The target is 5-formyltetrahydrofolate cyclo-ligase from Rhodohalobacter, an enzyme of folate metabolism, and the sequence used here may represent just one domain. The site is a mostly helical surface on which glutamates lie beside aromatic and aliphatic side chains. The binder is a nanobody of 122 residues, numbered sequentially along the chain and not by an antibody convention. All structures and all gains or losses in binding described here are computed, and none has been checked by experiment.

Target sequence: MSSTELKSQKKAVRKHFLQVRSNISDQDKNKANQRIFESVIELEQFKSAETIHIYASMEERNEVDTFHLIEYSLEAGKKVLVPVMQKDAKLIHCEIGSINSFEKNSWGVPEPIDQTPAESCNPDVIFVPMVAGDLEKNRIGYGKGYYDRFLKSVSGTKIGLLFEKQLSTKKLPTGPFDVALDLLITENQTIV

Starting nanobody: QVQLQESGGGLVQAGGSLRLSCAAAGRTDSIVIMGWFRQAPGKEREFVGTMLWKSGRPYYADSVKGRFIISRDNAKNTVYLQMNSLKPEDTAVYYCAAYVGGSRRKRSLRYWGQGTQVTVSS

Predicted complex (target, then binder):
Amino acid sequence: MSSTELKSQKKAVRKHFLQVRSNISDQDKNKANQRIFESVIELEQFKSAETIHIYASMEERNEVDTFHLIEYSLEAGKKVLVPVMQKDAKLIHCEIGSINSFEKNSWGVPEPIDQTPAESCNPDVIFVPMVAGDLEKNRIGYGKGYYDRFLKSVSGTKIGLLFEKQLSTKKLPTGPFDVALDLLITENQTIV
Amino acid sequence: QVQLQESGGGLVQAGGSLRLSCAAAGRTDSIVIMGWFRQAPGKEREFVGTMLWKSGRPYYADSVKGRFIISRDNAKNTVYLQMNSLKPEDTAVYYCAAYVGGSRRKRSLRYWGQGTQVTVSS
Repeated sequence: MSSTELKSQKKAVRKHFLQVRSNISDQDKNKANQRIFESVIELEQFKSAETIHIYASMEERNEVDTFHLIEYSLEAGKKVLVPVMQKDAKLIHCEIGSINSFEKNSWGVPEPIDQTPAESCNPDVIFVPMVAGDLEKNRIGYGKGYYDRFLKSVSGTKIGLLFEKQLSTKKLPTGPFDVALDLLITENQTIV
Repeated sequence: QVQLQESGGGLVQAGGSLRLSCAAAGRTDSIVIMGWFRQAPGKEREFVGTMLWKSGRPYYADSVKGRFIISRDNAKNTVYLQMNSLKPEDTAVYYCAAYVGGSRRKRSLRYWGQGTQVTVSS
């Protein structure tokens, strides 16, 4: 499959699952978010993790809520690293000490107030945002390549969070540079 | 290592109120979250509300938001559930839960109470 054909297939899948996600009712999302939270805090890889890496979720994108999990992690004494998008598909990783350490930028994106990069980024667990996942733990993200680069550089457990309806029954289009995850967690199941 | 004791259940008419308590004993110094779940006859246990212990931030199921208020007494390691405007569909066994730990030095563990029956008559 050519690179152009792969990009076109990913774009079509992304559009479809963004629409599917946008149609999930607020009530179903709220219930799903709580069930995902409960599944994560019971996961052995999470329970033993001392450092986690976790995205700050955007409600406007209908992402799985991560702020409950961020607050839990801080209160449980875990070191919490949050990515900040930079130019050229690069991430910096900032340690936060409080849920009050976020503010929304002009596009509504939650970001750490203090964006000093952490001295190191060796998380035990990495939570990965996605638009779609499949049963082989492949993912379709937002198409910018931020996580594909980052995930190659870390050895921690890579966990995808998604609503059940974002789980494809068909194998997702993938290329040689895509990184499959270690686990996917929906409100209904954990895929290992 | 953590023991949970619920109290305050009972029979109440629709529109009434009840207050549940759950006291934690034992090794309580690493409690991260405490709260409430419920199980109606023939249904799965469902989330009602929890509270992060340090911040006091509550989280509620949509079905109880605005009617139920979770609160705490840190000195007594006790969480409360004030249930107002009760409906027959609130009839269930209410379970206290606590989550402890969450660092490599100590695994996170979830503890359950034995449950307390709440019955709301129409």

In the starting model, the binder's CDR1 places Val32 and Ile33 against target Tyr72. CDR2 follows the same target helix, with Leu52 against Glu71, Tyr72 and Glu75, residues 53 to 55 hydrogen-bonded to Glu75, Arg57 paired with Glu71, and Tyr59 beside His68. From CDR3, Tyr99 meets target Ile41, while Arg107 and Arg110 form salt bridges to Glu44 and Glu42. The framework covers target Asn30, Gln34 and Glu38. Each mutant is made from the working design, the best one found up to that point, and is compared with it. Substitutions always refer to the binder.

Val32Ile + Ser108Gln is predicted to improve binding. In CDR1, isoleucine keeps the valine's contacts with target Tyr72, Glu75 and Ala76 while offering an extra carbon. In CDR3, the serine only grazes target Lys47 and Tyr72, and the longer glutamine extends that light contact to Phe46, Ala76 and Lys78. Both may fill the interface a little more completely, though their contributions cannot be separated. The pair enters the working design.

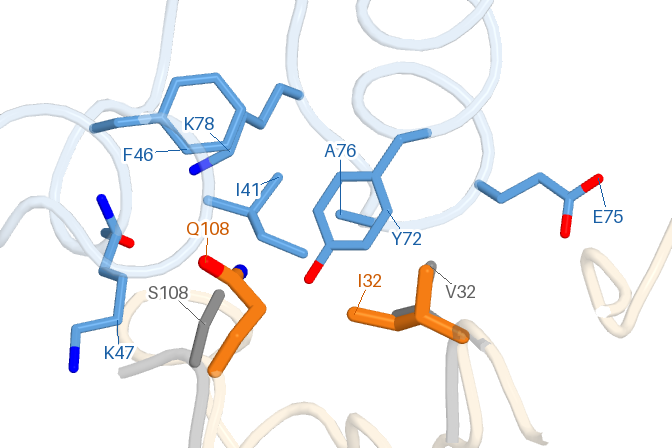
Val32Ile + Ser108Gln near target Phe46, Lys47, Tyr72, Glu75 and Ala76, with old side chains in gray, new ones in orange and target residues in blue. Throughout, dashed lines are the polar contacts of just the one model drawn; some don't hold up in repeat predictions, and the text doesn't count them.

Leu52Ile is far inferior by the score. The isoleucine still meets target Glu71 and Glu75 but loses Tyr72, and the hydrogen bonds from binder Trp53 and Ser55 to Glu75 disappear. New contacts from Tyr59 to target Glu71 and from Arg107 to target Lys47 do not compensate. Since the two side chains are isomers, shape is the likely cause: branching at the beta carbon moves bulk toward the backbone and away from the target's ring. Leucine stays.

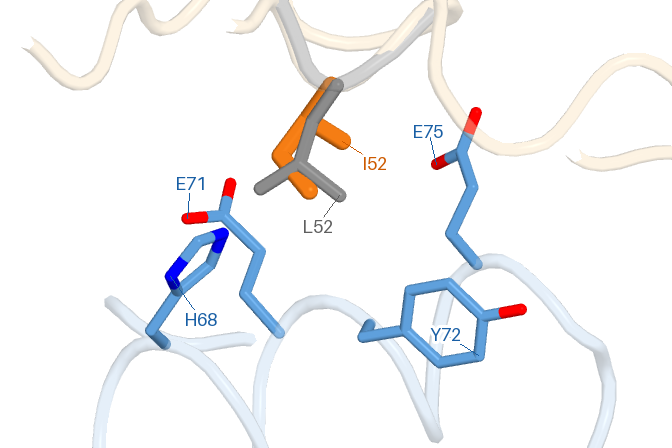
Leu52Ile beside target His68, Glu71, Tyr72 and Glu75.

Arg57Lys + Arg107Leu is expected to hurt severely. The mutant cannot be placed reliably on the target, so its contacts are unknown. The original arginines form salt bridges to target Glu71 and Glu44 from separate loops. Lysine preserves the charge but lacks the broad hydrogen-bonding guanidinium group, and leucine has no charge at all. Either loss could be responsible, and both arginines are retained.

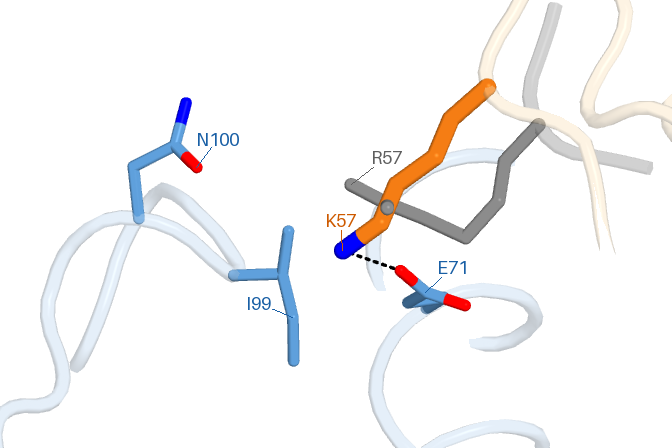
Arg57Lys with target Glu71, Ile99 and Asn100.

Ile32Phe is predicted to impair binding greatly. The ring touches the same target residues as the isoleucine, Tyr72, Glu75 and Ala76, but the surroundings change. Binder Ile33 parts from target Phe37, binder Phe37 from target Glu38, and binder Leu52 from target Tyr72, although Tyr59 gains a hydrogen bond to target Glu71. A space that accepts valine or isoleucine seems too tight for a phenyl ring, which may lever the partners apart. Ile32 remains.

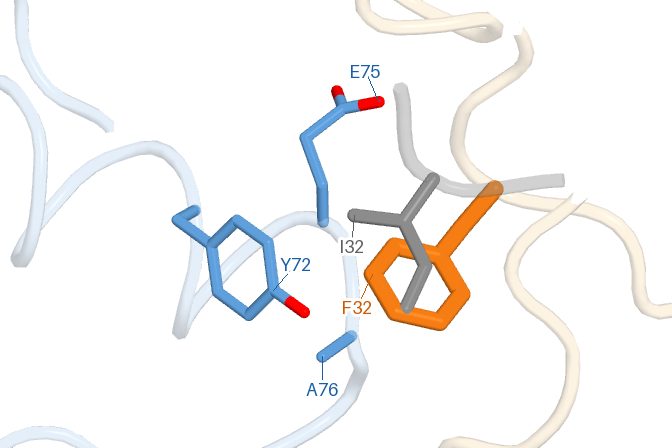
Ile32Phe against target Tyr72, Glu75 and Ala76.

Tyr99Asp is superior by the score. This CDR3 position gives up its contact with target Ile41 and instead rests against Tyr72, forming a hydrogen bond to it. A carboxylate is a good acceptor for a tyrosine hydroxyl, and the smaller side chain may also let the loop settle differently. Consistent with that, binder Arg107 now lies against target Lys47, and Arg110 forms a salt bridge to Glu38. Asp99 joins the working design.

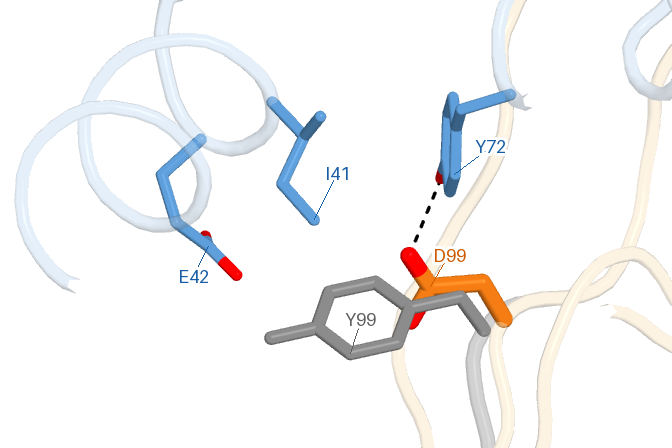
Tyr99Asp among target Ile41, Glu42 and Tyr72.

Ser55Tyr is expected to hurt. In the working design, the small CDR2 serine hydrogen-bonds to both target Glu71 and Glu75. Tyrosine keeps only the backbone bond to Glu75, presumably because its hydroxyl lies too far out to take the serine's place. Binder Tyr59 picks up a bond to Glu71, but Ile33 loses target Phe37 and Leu52 loses target Tyr72. The serine is kept.

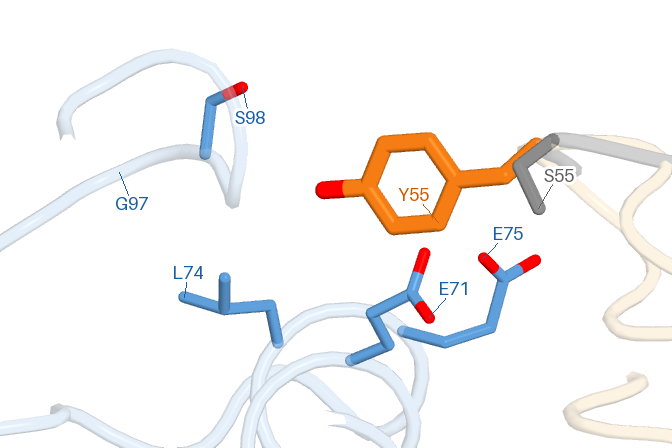
Ser55Tyr near target Glu71, Leu74 and Glu75.

Lys54Ile + Asp99Val proves far inferior by the score. Isoleucine preserves the lysine's backbone hydrogen bond and its contact with target Glu75, though it removes a positive charge beside that acid. Valine cannot make the aspartate's hydrogen bond and only brushes target Tyr72. Binder Arg107 leaves target Lys47, while Arg105 gains a salt bridge to Glu50 and Gln108 a hydrogen bond to Tyr72. Weaker engagement at 99 and lost charge at 54 are both plausible causes, and neither substitution is adopted.

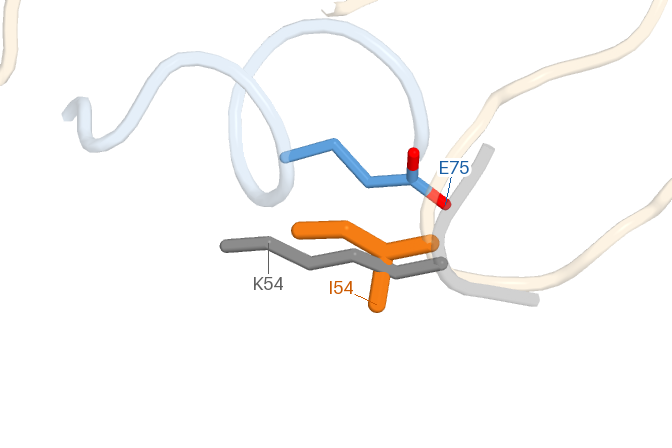
Lys54Ile next to target Glu75.

Tyr59Trp + Arg110Gln is predicted to impair binding. Tryptophan lies against target His68 just as tyrosine does, with no new partner for its larger ring. The neutral glutamine gives up the arginine's salt bridge to target Glu38 and makes only slight contact with Glu42. That lost ion pair is the more visible explanation, although a cost from the tryptophan cannot be excluded. The working design is unchanged.

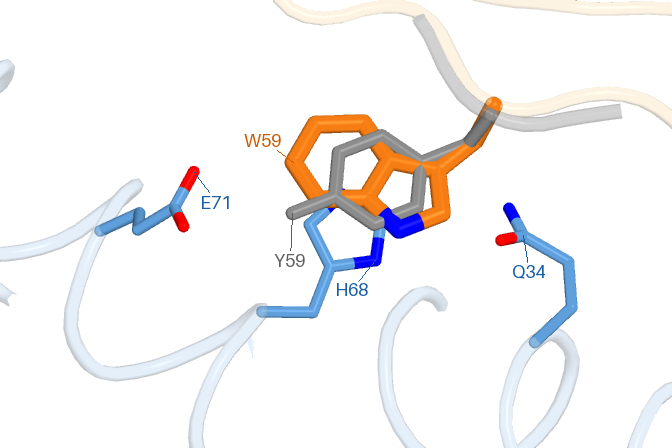
Tyr59Trp with target Gln34, His68 and Glu71.

Lys106Arg + Gln108Ser is about level by the score. Lys106 forms a salt bridge to target Glu50 in the working design, whereas the arginine finds no lasting partner. At 108, the glutamine's contact with target Lys47 gives way to a faint approach to Lys47 and Tyr72. Losing these interactions at no evident cost suggests that this stretch of CDR3 contributes little or can readjust. The mutant is not taken forward.

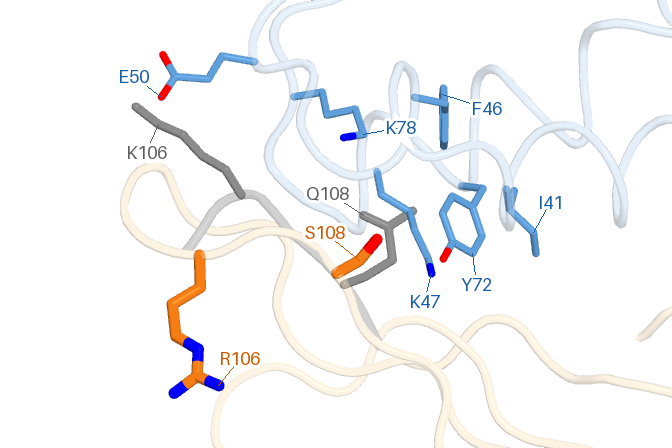
Gln108Ser + Lys106Arg near target Phe46, Lys47, Glu50 and Tyr72.

Leu52Trp + Ser55Asn is expected to hurt badly. No dependable binding geometry emerges, so any explanation rests on the earlier structure. There, Leu52 fits against target Glu71, Tyr72 and Glu75, and Ser55 bonds to the two glutamates. A bulky indole could crowd this surface, and asparagine could misplace the polar group that serine holds close to the backbone. Both substitutions are discarded.

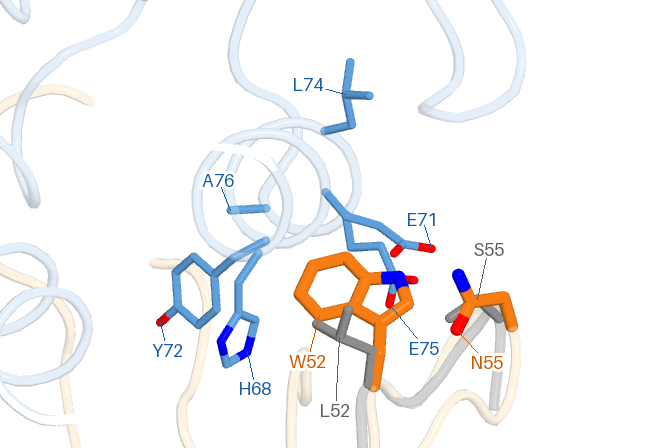
Leu52Trp + Ser55Asn laid onto the earlier design's pose, with target His68, Glu71, Tyr72 and Glu75.

Leu52Phe + Gly102Leu is predicted to leave binding about the same. Phenylalanine keeps the leucine's partners and adds target His68. Meanwhile, the backbone bonds from binder Trp53 and Lys54 to target Glu75 are lost, as is the contact of Ile33 with target Phe37. In CDR3, Gly102 just reaches target Ala76, and its leucine replacement has no consistent contact. Gains and losses may cancel, and the working design stands.

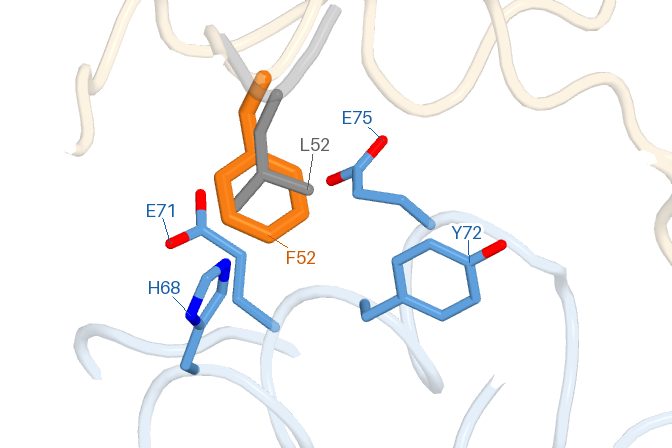
Leu52Phe against target His68, Glu71, Tyr72 and Glu75.

Leu52Val + Tyr59Asn is inferior by the score. Valine, beta-branched like isoleucine, retains target Glu71 and Glu75 but falls short of Tyr72. Asparagine trades the tyrosine's contact with target His68 for a hydrogen bond to Gln34. Binder Trp53 and Lys54 again lose their backbone bonds to Glu75, and Ile33 loses target Phe37, this time with no added ring to offset them. The smaller side chains probably cover the helix less well, and neither is kept.

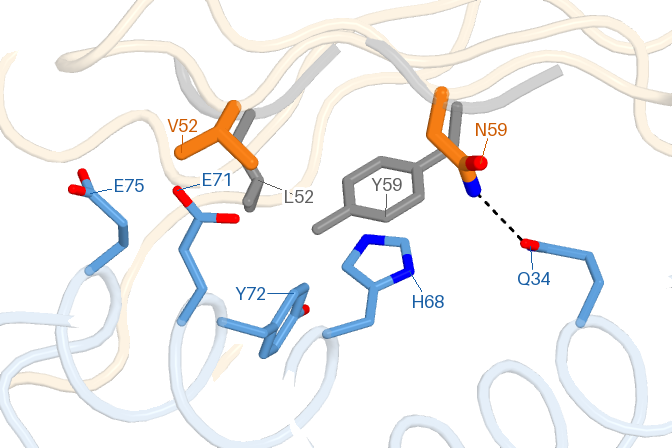
Leu52Val + Tyr59Asn near target Gln34, His68, Glu71, Tyr72 and Glu75.

Leu52Pro + Arg107Gln is predicted to impair binding sharply. Proline also misses target Tyr72, and it constrains the CDR2 backbone. Binder Trp53 loses its bond to Glu75, Arg57 no longer lies against Glu71, and Ile33 leaves target Phe37. Glutamine at 107 drops the salt bridge to target Glu44 and the contact with Lys47. New hydrogen bonds from binder Thr50 to His68 and Gln108 to Tyr72 do not rescue a mutant that appears weakened in both loops, and it is set aside.

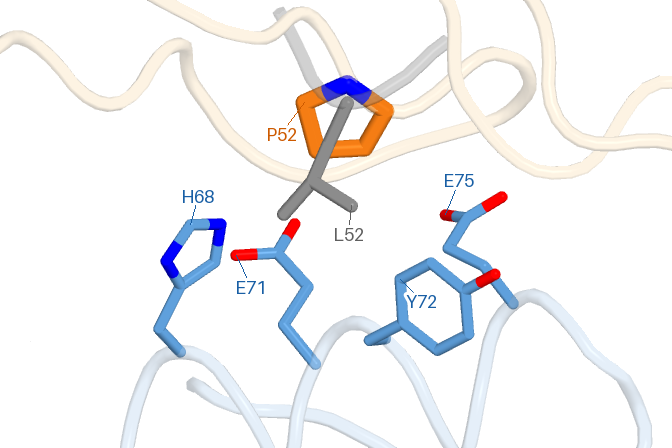
Leu52Pro beside target His68, Glu71, Tyr72 and Glu75.

Asp99Met + Lys106Arg is expected neither to help nor to hurt appreciably. Methionine gives up the hydrogen bond to target Tyr72 but lies against Ile41, Lys47 and Tyr72, while binder Gln108 now bonds to the tyrosine. Arg106 again lacks the Glu50 salt bridge and only skims target Lys47, and Arg107's charge moves away from that lysine. Position 99 thus seems able to exchange a polar bond for broader nonpolar contact, so negative charge is probably not essential there. Asp99 and Lys106 stay.

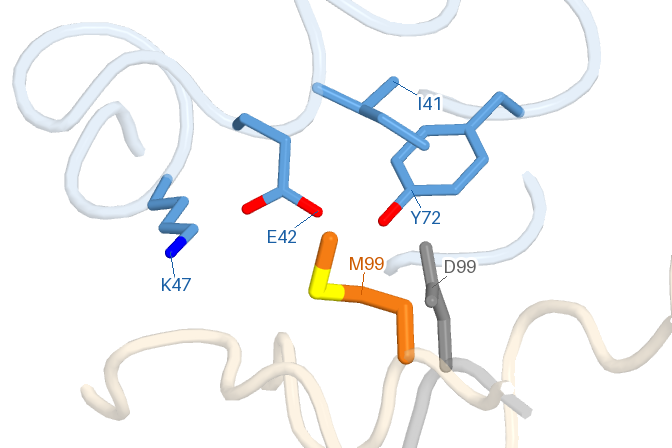
Asp99Met among target Ile41, Glu42, Lys47 and Tyr72.

Ile33Thr is roughly equivalent by the score. The smaller, more polar threonine holds on to target Tyr72 but loses Phe37, and binder Gln108 gains hydrogen bonds to Tyr72 and the backbone of Ile41. The contact with target Phe37 therefore looks dispensable or easily offset, and its loss in other mutants is unlikely to explain their outcomes alone. The isoleucine is retained.

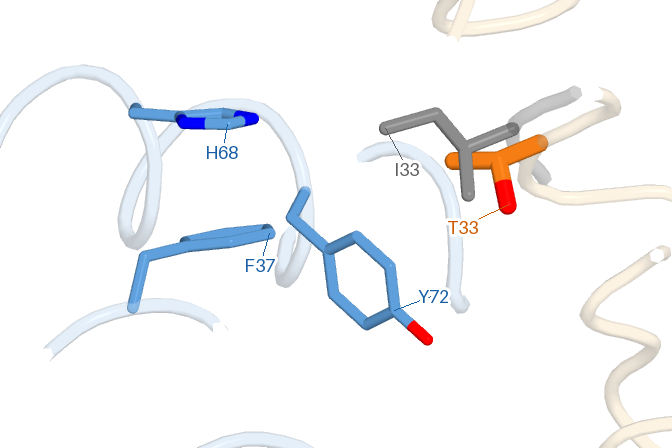
Ile33Thr with target Phe37, His68 and Tyr72.

Leu52Phe + Pro58Leu is predicted to improve binding. The phenylalanine lies against target His68, Glu71 and Tyr72, adding the histidine and releasing Glu75. Neither proline nor leucine at 58 makes persistent contact with the target. Binder Asp62 comes to rest against target Asn30, and Gln108 bonds to the backbone of Ile41, while the Trp53 and Lys54 backbone bonds to Glu75 and the Ile33 contact with target Phe37 are lost. Because Phe52 gives no net gain alongside Leu102, the ring alone cannot be credited. Removing the proline may help CDR2 accommodate it, but the contacts do not establish this. Both substitutions pass into the working design.

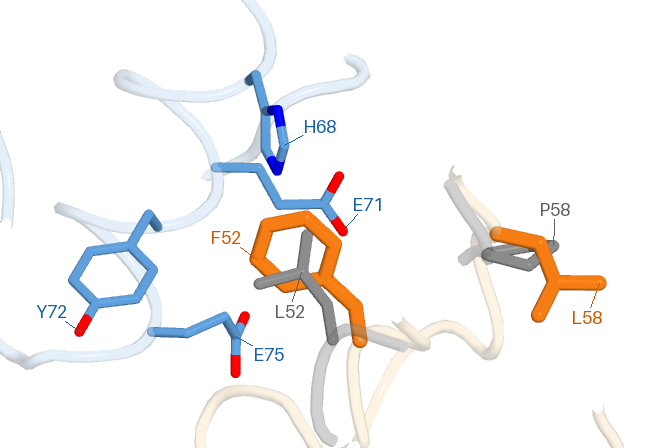
Leu52Phe + Pro58Leu, with target His68, Glu71, Tyr72 and Glu75.

Phe52Ile is expected to hurt. The isoleucine touches target Glu71 and Glu75 but loses both His68 and Tyr72. With Leu58 held constant, this comparison isolates position 52 and supports the inference that its side chain should reach the target's rings. Phenylalanine stays.

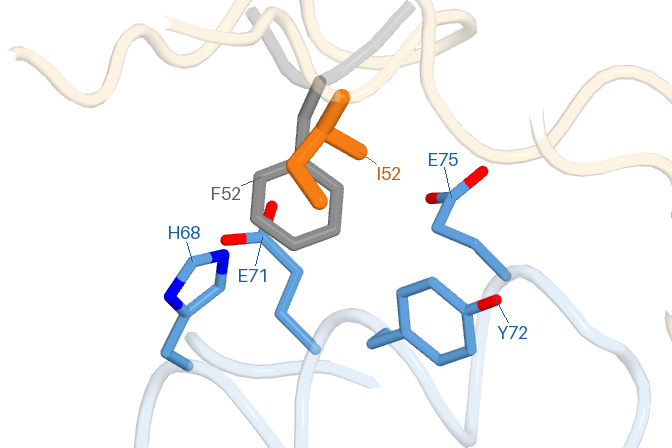
Phe52Ile beside target His68, Glu71, Tyr72 and Glu75.

The best design overall carries Val32Ile + Leu52Phe + Pro58Leu + Tyr99Asp + Ser108Gln. It is far superior to the starting nanobody by the score, and its interface is modelled with confidence.

Final nanobody: QVQLQESGGGLVQAGGSLRLSCAAAGRTDSIIIMGWFRQAPGKEREFVGTMFWKSGRLYYADSVKGRFIISRDNAKNTVYLQMNSLKPEDTAVYYCAADVGGSRRKRQLRYWGQGTQVTVSS

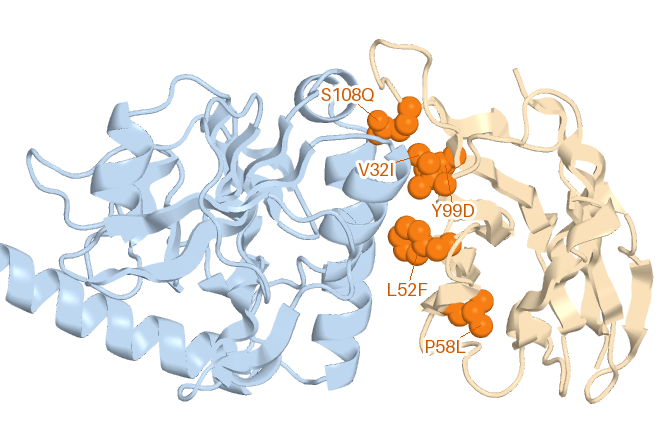
The whole final complex, with the target in pale blue, the binder in pale orange and side chains that differ from the start as orange spheres.

The predictions favor a binder that surrounds target Tyr72, here with Ile32, Ile33, Phe52, Asp99 and Gln108. Position 32 suits a compact aliphatic side chain. Position 52 suits leucine or phenylalanine, which reach the tyrosine, and fares best as phenylalanine paired with Leu58. At 99, aspartate hydrogen-bonds to Tyr72, and methionine appears a workable alternative. Around this center, the favored arrangement answers the target's acids: Ser55 and Arg57 meet Glu71, Lys54 lies against Glu75, Arg107 pairs with Glu44, and Arg110 pairs with Glu38. Tyr59 covers target His68, while positions 33, 106 and 108 seem more forgiving.

The predictions argue against phenylalanine at 32, isoleucine at 52 and tyrosine at 55. With less certainty, because each is tested only in a pair, they also discourage valine, proline or tryptophan at 52, valine at 99, and replacement of Lys54 or the salt-bridging arginines. Added hydrogen bonds appear in several inferior mutants, so the models favor a close fit around Tyr72, with the neighboring ion pairs intact, over extra polar contacts for their own sake.